# Residue replacements in a minibinder against a bacterial cation-binding protein

The target is a bacterial cation-binding protein.

Target sequence: MKPIGPLMWEHRLIERMIALLSSELDAFTQTNVFHLDFLRQAIDFLRTYADKTHHGKEEKIFFRELFNKPLSPEHRRILNELIDEHETARKLVASLDQAVREAEPQKQANAQTISELVRGIVDFYPCHIKKEDQVIFYPAQDYLTKDEQDNMLAEFWEFDRRLIHEKYQEIVSGMESRLKA

Starting binder sequence: SKKKKEEAGEKLQSLFASGQLPEKMEELQKKVEELVKEAKKNGLTEEELQKKLEEIAKEVKDDDVDEEVIKLYLEESFDYAYYRVNAALKNQ

Backbone model:
Amino acid sequence: MKPIGPLMWEHRLIERMIALLSSELDAFTQTNVFHLDFLRQAIDFLRTYADKTHHGKEEKIFFRELFNKPLSPEHRRILNELIDEHETARKLVASLDQAVREAEPQKQANAQTISELVRGIVDFYPCHIKKEDQVIFYPAQDYLTKDEQDNMLAEFWEFDRRLIHEKYQEIVSGMESRLKA
Amino acid sequence: SKKKKEEAGEKLQSLFASGQLPEKMEELQKKVEELVKEAKKNGLTEEELQKKLEEIAKEVKDDDVDEEVIKLYLEESFDYAYYRVNAALKNQ
């Protein structure tokens, strides 16, 4: 029960970002302009908060423990679907990032590509989160002891604590590699 | 009930995804984050944290939001607050 609380709380913030992206699409319909700084901030959120942090804890800690349990065939199938959906989300966000980096603010073709990718993200996340919250998180608690749940919370905390250091080490290493190339 | 909790969960998700969060839900989020910051700084016990969250819940009243939805969000918020405080204390 307790490990699903932090995960669902993180879903609430992801849902707020999705709502902001939906509002940007609505504004684009009226103005034909995307705000590129907004999109860069949203992309950073989706890559870092939604994926590296949130999906990372799900895959490396929560789902890992569940796969060691006598899962029903349905729960096992859904867990595998969720992992595949994480990869789908990574590809959508990576494509959006590429389109934004290549953007010339007034070109319609680039704006249409950005619009389609943002729409894809906005349509994807609510269904994905609903499946996690309602189909896996609540039933999955029946597979877990209190001690296992307490250990997961400790692992979540350590995962979050390390993340900012690992993120910026990777950024610096990537910049060094590009300079040497 | 289980069904009633599932319905509240769907409503909660819909409110956050709508971009139209009721003002009291926004206030609840802010108060929970402020409490977590205070609790980490001052080292609140689980009982003290629970009591303060219950005080926040009594202050937050929204005629437009189902009480079961608010109750569910408070449960998520307590689990989150417990995680942030107790995990940090265990590493000190």
């Amino acid at each position: 029960m307790k490990p699903i609380g932090p995960l669902m709380w993180e879903h609430r913030l992801i849902e707020r970002m999705i709502a902001l992206l939906s509002s940007e699409l609505d504004a684009f319909t009226q103005t034909n302009v995307f705000h590129l700084d907004f999109l860069r901030q949203a992309i950073d959120f989706l890559r870092t908060y939604a994926d590296k942090t949130h999906h990372g804890k799900e895959e490396k800690i929560f789902f890992r423990e569940l796969f060691n349990k006598p899962l029903s065939p349905e729960h096992r199938r859904i867990l595998n679907e969720l992992i595949d959906e994480h990869e789908t989300a990574r590809k959508l966000v990576a494509s959006l990032d590429q389109a934004v980096r290549e953007a010339e603010p007034q070109k319609q073709a680039n704006a249409q590509t950005i619009s389609e990718l943002v729409r894809g993200i906005v349509d994807f996340y609510p269904c994905h989160i609903k499946k996690e919250d309602q189909v896996i998180f609540y039933p999955a608690q029946d597979y877990l002891t209190k001690d296992e749940q307490d250990n997961m919370l400790a692992e979540f905390w350590e995962f979050d604590r390390r993340l900012i250091h690992e993120k910026y080490q990777e950024i610096v290493s990537g910049m060094e590699s590009r300079l040497k190339a | 009930s289980k069904k009633k909790k599932e319905e509240a969960g769907e409503k909660l998700q819909s409110l956050f995804a709508s971009g139209q969060l009721p003002e009291k839900m926004e206030e609840l989020q802010k108060k929970v984050e402020e409490l977590v910051k205070e609790a980490k700084k001052n080292g609140l016990t689980e009982e003290e944290l629970q009591k303060k969250l219950e005080e926040i819940a009594k202050e937050v009243k929204d005629d437009d939001v189902d009480e079961e939805v608010i109750k569910l969000y408070l449960e998520e918020s307590f689990d989150y607050a417990y995680y942030r405080v107790n995990a940090a204390l265990k590493n000190q």

All structures and binding outcomes described here are computed predictions, not measurements.

## 1. Candidate Q13Y

The Q13Y variant's predicted affinity for the target decreases, so the starting design remains the incumbent. In binder helix 1, Gln13 lies against target Glu15 and Lys130 and hydrogen-bonds to the backbone of target Pro126. The candidate cannot be placed reliably on the target, so a poor fit of the larger, stiffer tyrosine is only an inference.

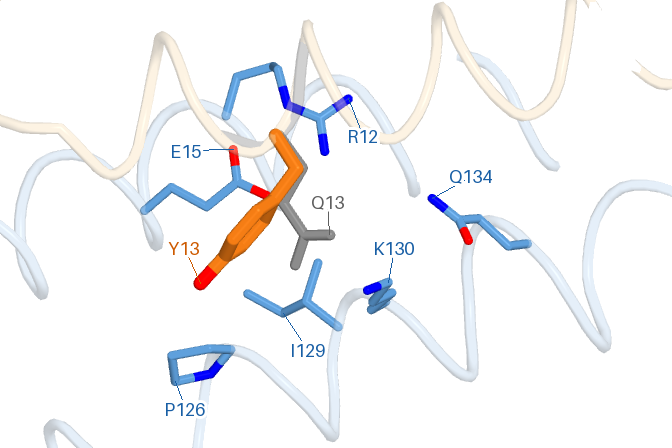
Q13Y, with the old side chain in gray, the new one in orange, and target residues including Glu15, Pro126 and Lys130 in blue. These views use one predicted model apiece and draw its polar contacts as dashes; some don't hold up in repeat predictions, and the text doesn't count them.

## 2. Candidate E33W/Y80I

E33W/Y80I, when placed in the incumbent, shifts predicted binding very unfavorably. Binder Glu33, in helix 2, touches target Trp9, while binder Tyr80, in helix 4, covers target Pro6 and Trp9. The candidate yields no dependable bound structure. Both replacements alter the surroundings of the same tryptophan, and their effects cannot be separated.

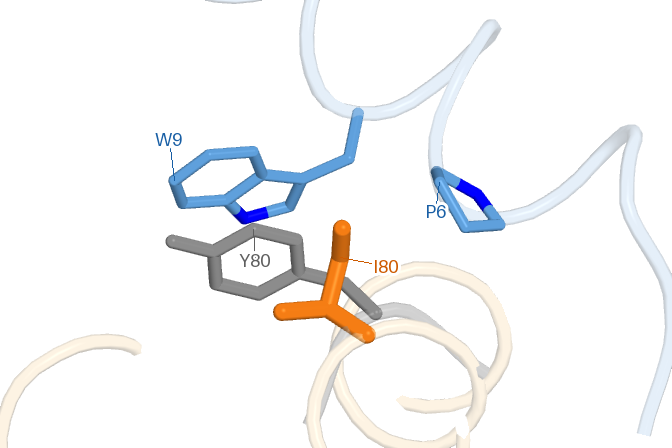
Y80I with target Pro6 and Trp9.

## 3. Candidate L72V/N91D

L72V/N91D brings essentially no change from the incumbent in predicted binding and is not retained. Both positions lie in binder helix 4. Leucine and valine at 72 each only graze target Tyr138, and Asp91 loses most of the contact that Asn91 makes with target Trp157. Neither contact appears to contribute much.

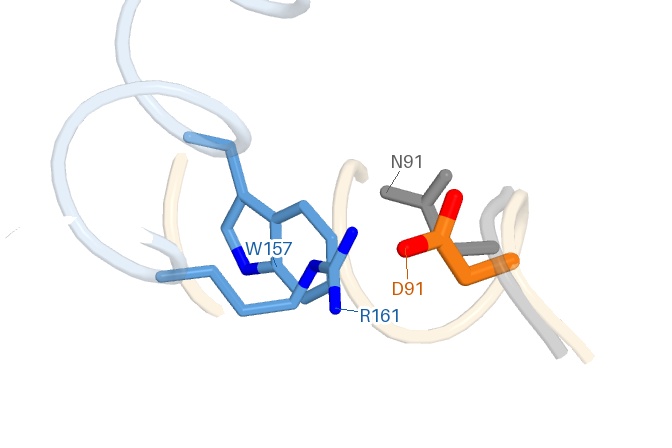
N91D with target Trp157 and Arg161.

## 4. Candidate G9L/Q13S

For the G9L/Q13S variant, predicted binding improves greatly, and it becomes the incumbent. In binder helix 1, Gly9 scarcely reaches target Gln134, whereas Leu9 rests against both Gln134 and Tyr138. Binder Ser13 exchanges the glutamine's broader contacts for a hydrogen bond to target Glu15.

Elsewhere, binder Glu6 gains a backbone hydrogen bond with target Gln134, while binder Glu10 and Glu33 lose contact with target Gln134 and Trp9, respectively. Leucine plausibly fills empty space with nonpolar surface while serine supplies a compact donor, but neither can be credited alone.

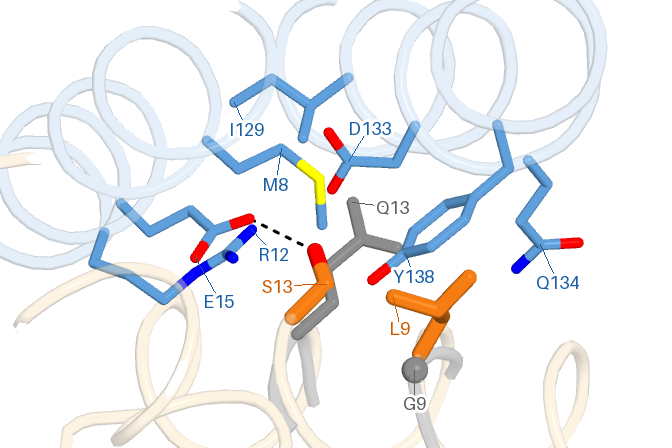
G9L/Q13S with target residues including Glu15, Gln134 and Tyr138.

## 5. Candidate S13Q/F16W

Following S13Q/F16W, the target is expected to be bound less well than by the incumbent. The restored binder Gln13 touches target Glu15, Ile129 and Lys130 but lacks serine's hydrogen bond, and the bond from binder Glu6 to target Gln134 also disappears. Binder Trp16 meets target Arg12, Glu15 and Arg16, just as phenylalanine does. Either the lost bonds or the added bulk could be responsible.

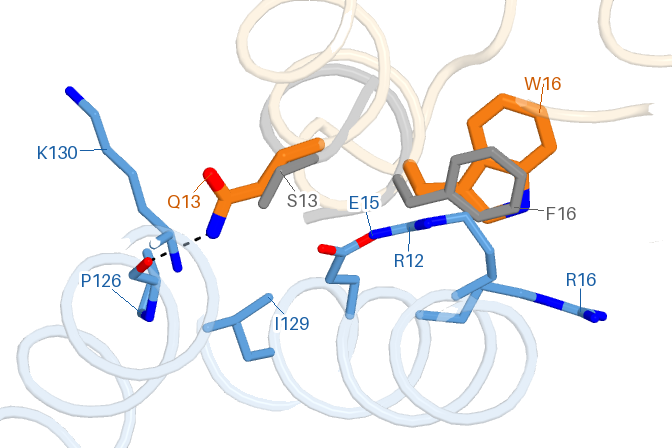
S13Q/F16W with target residues including Arg12, Glu15, Arg16 and Lys130.

## 6. Candidate E76M

The effect of E76M is to boost predicted binding, and the replacement is carried forward. In binder helix 4, Glu76 contacts target Met8, Trp9 and Arg12 and forms a salt bridge with the arginine. Met76 keeps these neighbors and adds target Gly5.

The gain comes despite the loss of the salt bridge and of the contacts from binder Glu6 to target Gln134 and binder Asn91 to target Trp157. This largely nonpolar patch probably suits a flexible hydrophobic chain better than a carboxylate, which is costly to remove from water.

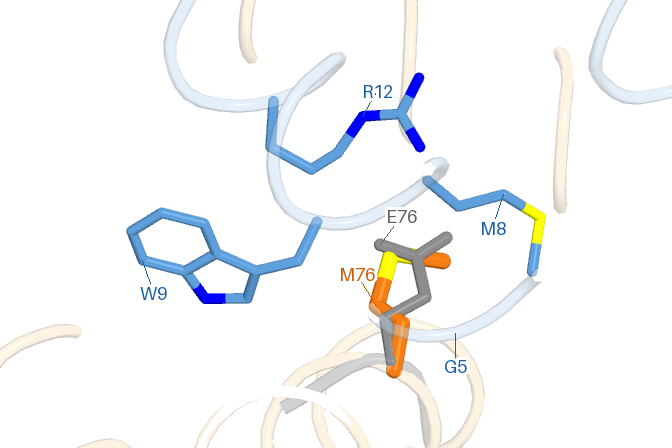
E76M with target Gly5, Met8, Trp9 and Arg12.

## 7. Candidate Y73L/R84W

Y73L/R84W is a predicted regression from the incumbent. In binder helix 4, Leu73 keeps tyrosine's contact with target Arg12 and adds Trp9. Binder Arg84 has a salt bridge with target Asp160 and a backbone hydrogen bond with target Trp157, whereas Trp84 merely leans against those residues. Losing the polar interactions may be the cost, although the replacement at 73 and several shifted contacts elsewhere leave the cause open.

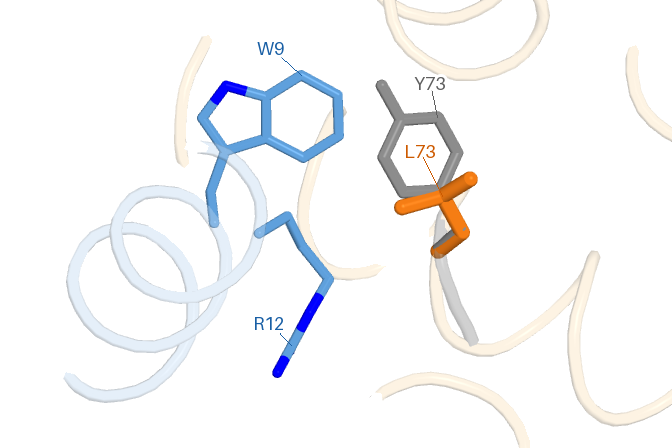
Y73L with target Trp9 and Arg12.

## 8. Candidate Y80Q/A87M

For the Y80Q/A87M variant, modelled binding deteriorates sharply. Binder Gln80 still touches target Pro6 and Trp9, though without an aromatic face. Farther along helix 4, Met87 extends alanine's contact with target Trp157 to Leu153 and Ala154. The binder also gains contacts through Gln29, Glu33 and Val36 while its Leu21 leaves target Arg16, so a broader interface need not be a more favorable one.

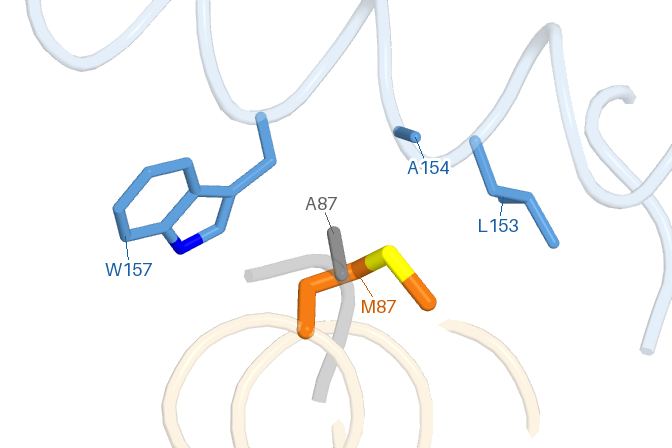
A87M with target Leu153, Ala154 and Trp157.

## 9. Candidate L12Q/K90R

Following L12Q/K90R, the target is predicted to be bound more weakly than by the incumbent. Binder Leu12 lies along target Arg12. Glutamine keeps that contact and adds a hydrogen bond, but binder Met76 loses its hold on the same arginine. Binder position 90 stays marginal, brushing target Asp150 as lysine and Ala154 as arginine. Reduced nonpolar cover around target Arg12 is a plausible cause, though it is not isolated.

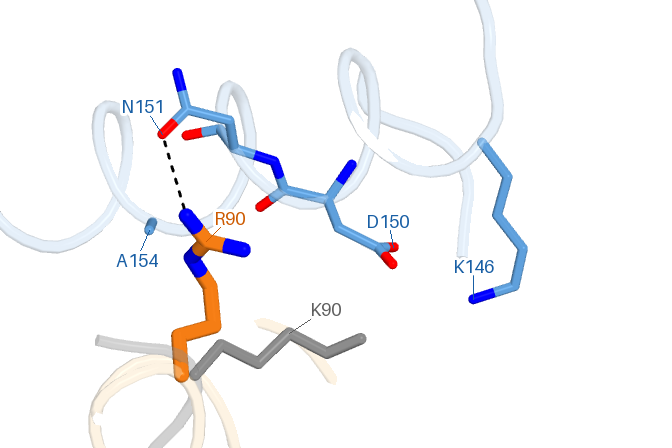
K90R with target Lys146, Asp150, Asn151 and Ala154.

## 10. Candidate F16I/M76E

In short, F16I/M76E greatly reduces predicted binding. Binder Glu76 recovers its salt bridge with target Arg12 but lacks methionine's contacts with target Gly5 and Trp9, consistent with candidate 6. Binder Ile16 retains the neighbors of Phe16, while nearby Ala17 and Leu21 detach from target Glu15 and Arg16, respectively. Exchanging a flat ring for a branched chain may compound the loss of methionine.

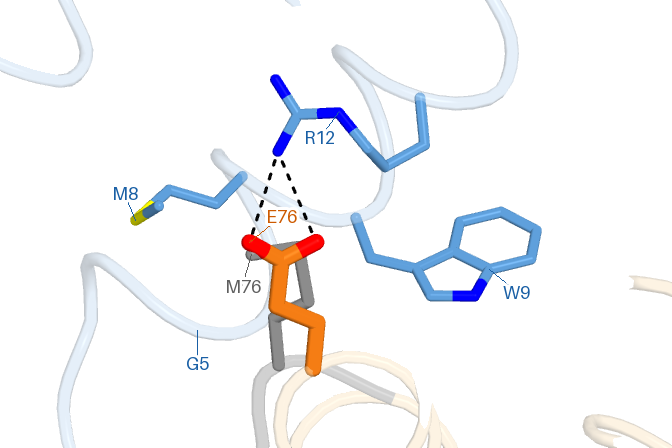
M76E with target Gly5, Met8, Trp9 and Arg12.

## 11. Candidate Y80Q

The Y80Q variant's computed affinity for the target decreases. Binder Gln80 reaches target Pro6 and Trp9 as tyrosine does, which suggests that the kind of surface matters: an aromatic ring generally complements proline and tryptophan rings better than an amide. Target Arg16 also trades binder Leu21 for a salt bridge with binder Glu33. The loss is milder than in candidate 8, implying that A87M is harmful, at least alongside Gln80.

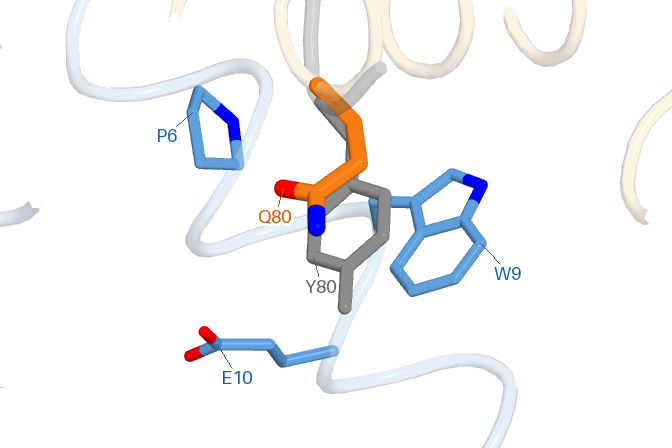
Y80Q with target Pro6, Trp9 and Glu10.

## 12. Candidate L9I/S13P

L9I/S13P, when placed in the incumbent, causes a large unfavorable shift in predicted binding. Binder Ile9 keeps leucine's contacts with target Gln134 and Tyr138 and adds Asp133. Binder Pro13 touches target Glu15 but cannot donate serine's hydrogen bond. Binder Phe16 and Ala17 also leave that glutamate, and binder Glu10 loses its salt bridge with target Lys130. This pattern would fit a distortion of helix 1 by proline, though isoleucine may contribute.

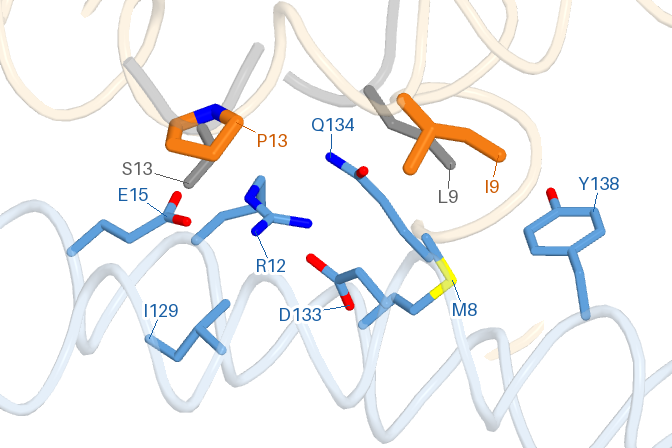
L9I/S13P with target residues including Glu15, Asp133, Gln134 and Tyr138.

## 13. Candidate M76W/F78M

M76W/F78M is a step back from the incumbent in computed binding. Binder Trp76 keeps target Gly5, Met8 and Arg12 as neighbors and hydrogen-bonds to target Tyr138, but gives up methionine's contact with target Trp9. Binder position 78 only skims target Met1 with either side chain. The rigid indole may fit this patch less well than methionine, although an effect of F78M on the binder itself cannot be excluded.

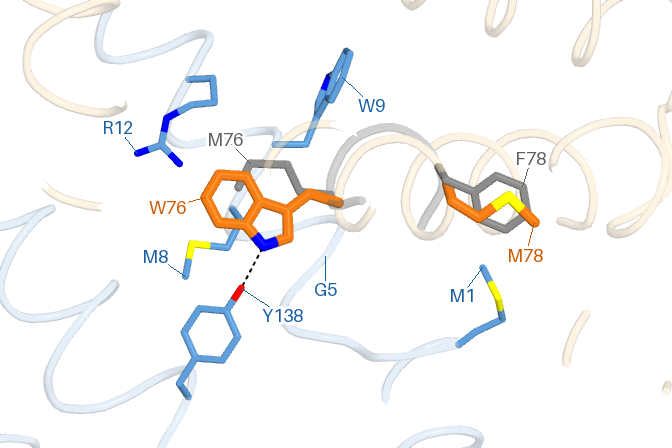
M76W/F78M with target residues including Met1, Met8, Trp9 and Tyr138.

## 14. Candidate L12D/N91M

For the L12D/N91M variant, predicted binding deteriorates severely, and no reliable complex emerges. In the incumbent, binder Leu12 rests on target Arg12, while binder Asn91 has no consistent partner. Aspartate could in principle pair with arginine, but it is short, offers little nonpolar surface and favors helices poorly. Together with candidate 9, this hints at a preference for a hydrophobic residue at binder position 12.

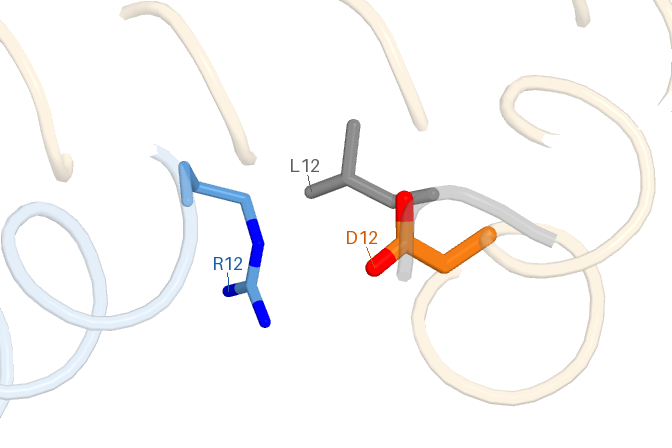
L12D with target Arg12.

## 15. Candidate F16M/Y80Q

Following F16M/Y80Q, the target is expected to be bound far less well than by the incumbent. Binder Met16 preserves phenylalanine's contacts with target Arg12, Glu15 and Arg16, but binder Gln80 loses target Pro6 and holds only Trp9. Binder Tyr73 and Met76 also lose target Arg12 and Gly5, respectively. The decline exceeds that of Y80Q alone, suggesting that the ring at binder position 16 contributes, at least in this background.

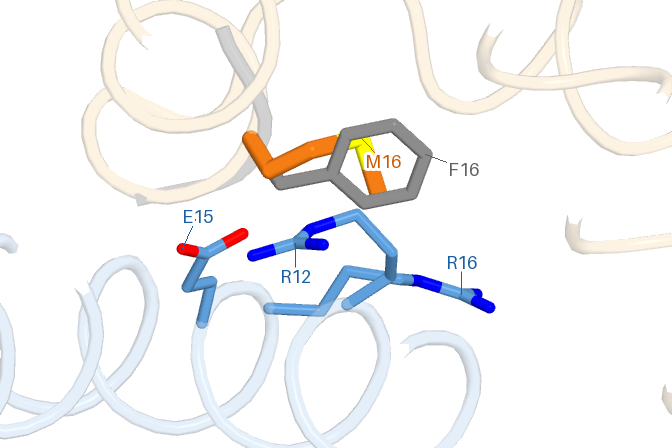
F16M with target Arg12, Glu15 and Arg16.

## 16. Candidate F16D/Y73H

The net effect of F16D/Y73H is a steep reduction in predicted binding. In the incumbent, binder Phe16 and Tyr73 both contact target Arg12, and the phenylalanine also spans target Glu15 and Arg16. The candidate's placement is too uncertain to assign new contacts. Lost hydrophobic surface and repulsion between binder Asp16 and target Glu15 could outweigh any attraction to the arginines.

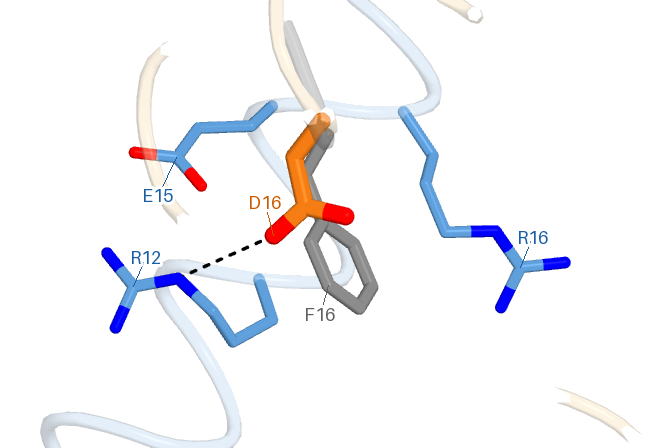
F16D with target Arg12, Glu15 and Arg16.

## 17. Candidate A17L/V60F

A17L/V60F is a predicted improvement on the incumbent, and both replacements are carried forward. In binder helix 1, Ala17 touches only target Glu15, whereas Leu17 also reaches target Ile18 and Pro126. Binder Leu9 gains contact with target Asp133, and binder Glu10 hydrogen-bonds to target Gln134.

Position 60, in binder helix 3, makes no lasting target contact as valine or phenylalanine. The added nonpolar burial at 17 is the more direct explanation, but an indirect contribution from Phe60 remains possible.

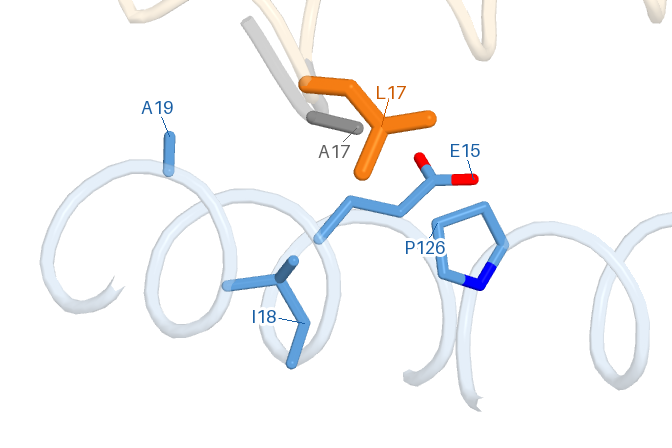
A17L with target Glu15, Ile18, Ala19 and Pro126.

## 18. Candidate L72V/S77T

L72V/S77T leaves predicted binding about where it was, and the incumbent stands. Binder position 72 again stays at the fringe of target Tyr138. Binder Thr77, with its extra methyl group, settles against target Trp9, which serine hardly reaches. Salt bridges appear from binder Lys2 to target Asp142 and binder Glu26 to target Arg16, while binder Leu9 and Glu10 release target Gln134. These gains and losses may cancel.

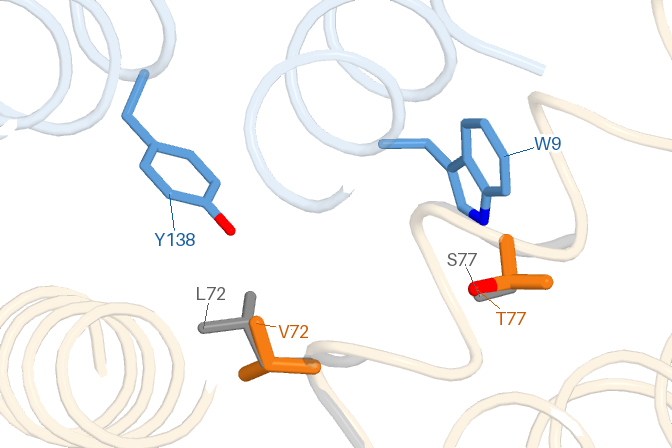
L72V/S77T with target Trp9 and Tyr138.

## Final design and target preferences

The best design is candidate 17, which carries G9L/Q13S/A17L/V60F/E76M. It is predicted to bind far better than the starting design, and its interface is modelled with confidence.

Final binder sequence: SKKKKEEALEKLSSLFLSGQLPEKMEELQKKVEELVKEAKKNGLTEEELQKKLEEIAKEFKDDDVDEEVIKLYLEMSFDYAYYRVNAALKNQ

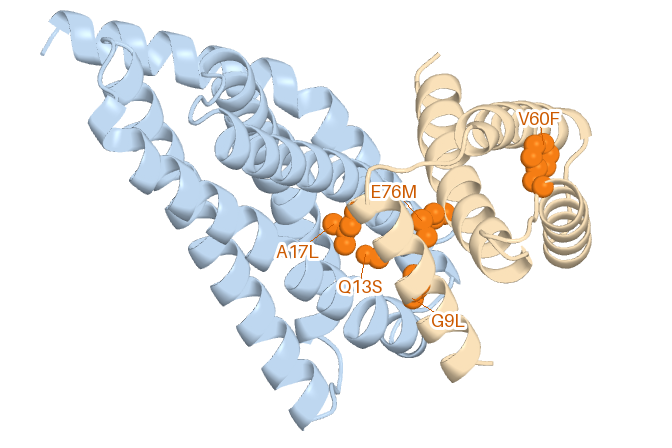
The final complex, with the target in pale blue, the binder in pale orange, and side chains that differ from the start as orange spheres.

The predictions favor a largely hydrophobic face built from binder helices 1 and 4. On helix 1, they favor leucine at 9 against target Gln134 and Tyr138, leucine at 12 along target Arg12, phenylalanine at 16 across target Arg12, Glu15 and Arg16, and leucine at 17 against target Ile18 and Pro126. A small donor such as serine suits position 13, facing target Glu15. Most of these preferences are inferred from paired replacements.

On helix 4, single replacements support methionine over glutamate at 76, beside target Gly5, Met8 and Trp9, and tyrosine over glutamine at 80, against target Pro6 and Trp9. Alanine at 87 and arginine at 84 appear worth keeping, on less direct evidence. Binder Tyr83 contacts target Pro6, Leu153, Phe156 and Trp157 and hydrogen-bonds to Asp160, but its importance is untested.

The predictions disfavor designs with polar or acidic side chains at binder positions 12, 16, 76 or 80, a nonaromatic residue at 16 or 80, tryptophan at 16 or 76, or tyrosine or proline at 13. Even around target Arg12, they favor well-fitted nonpolar surface over an added hydrogen bond or salt bridge.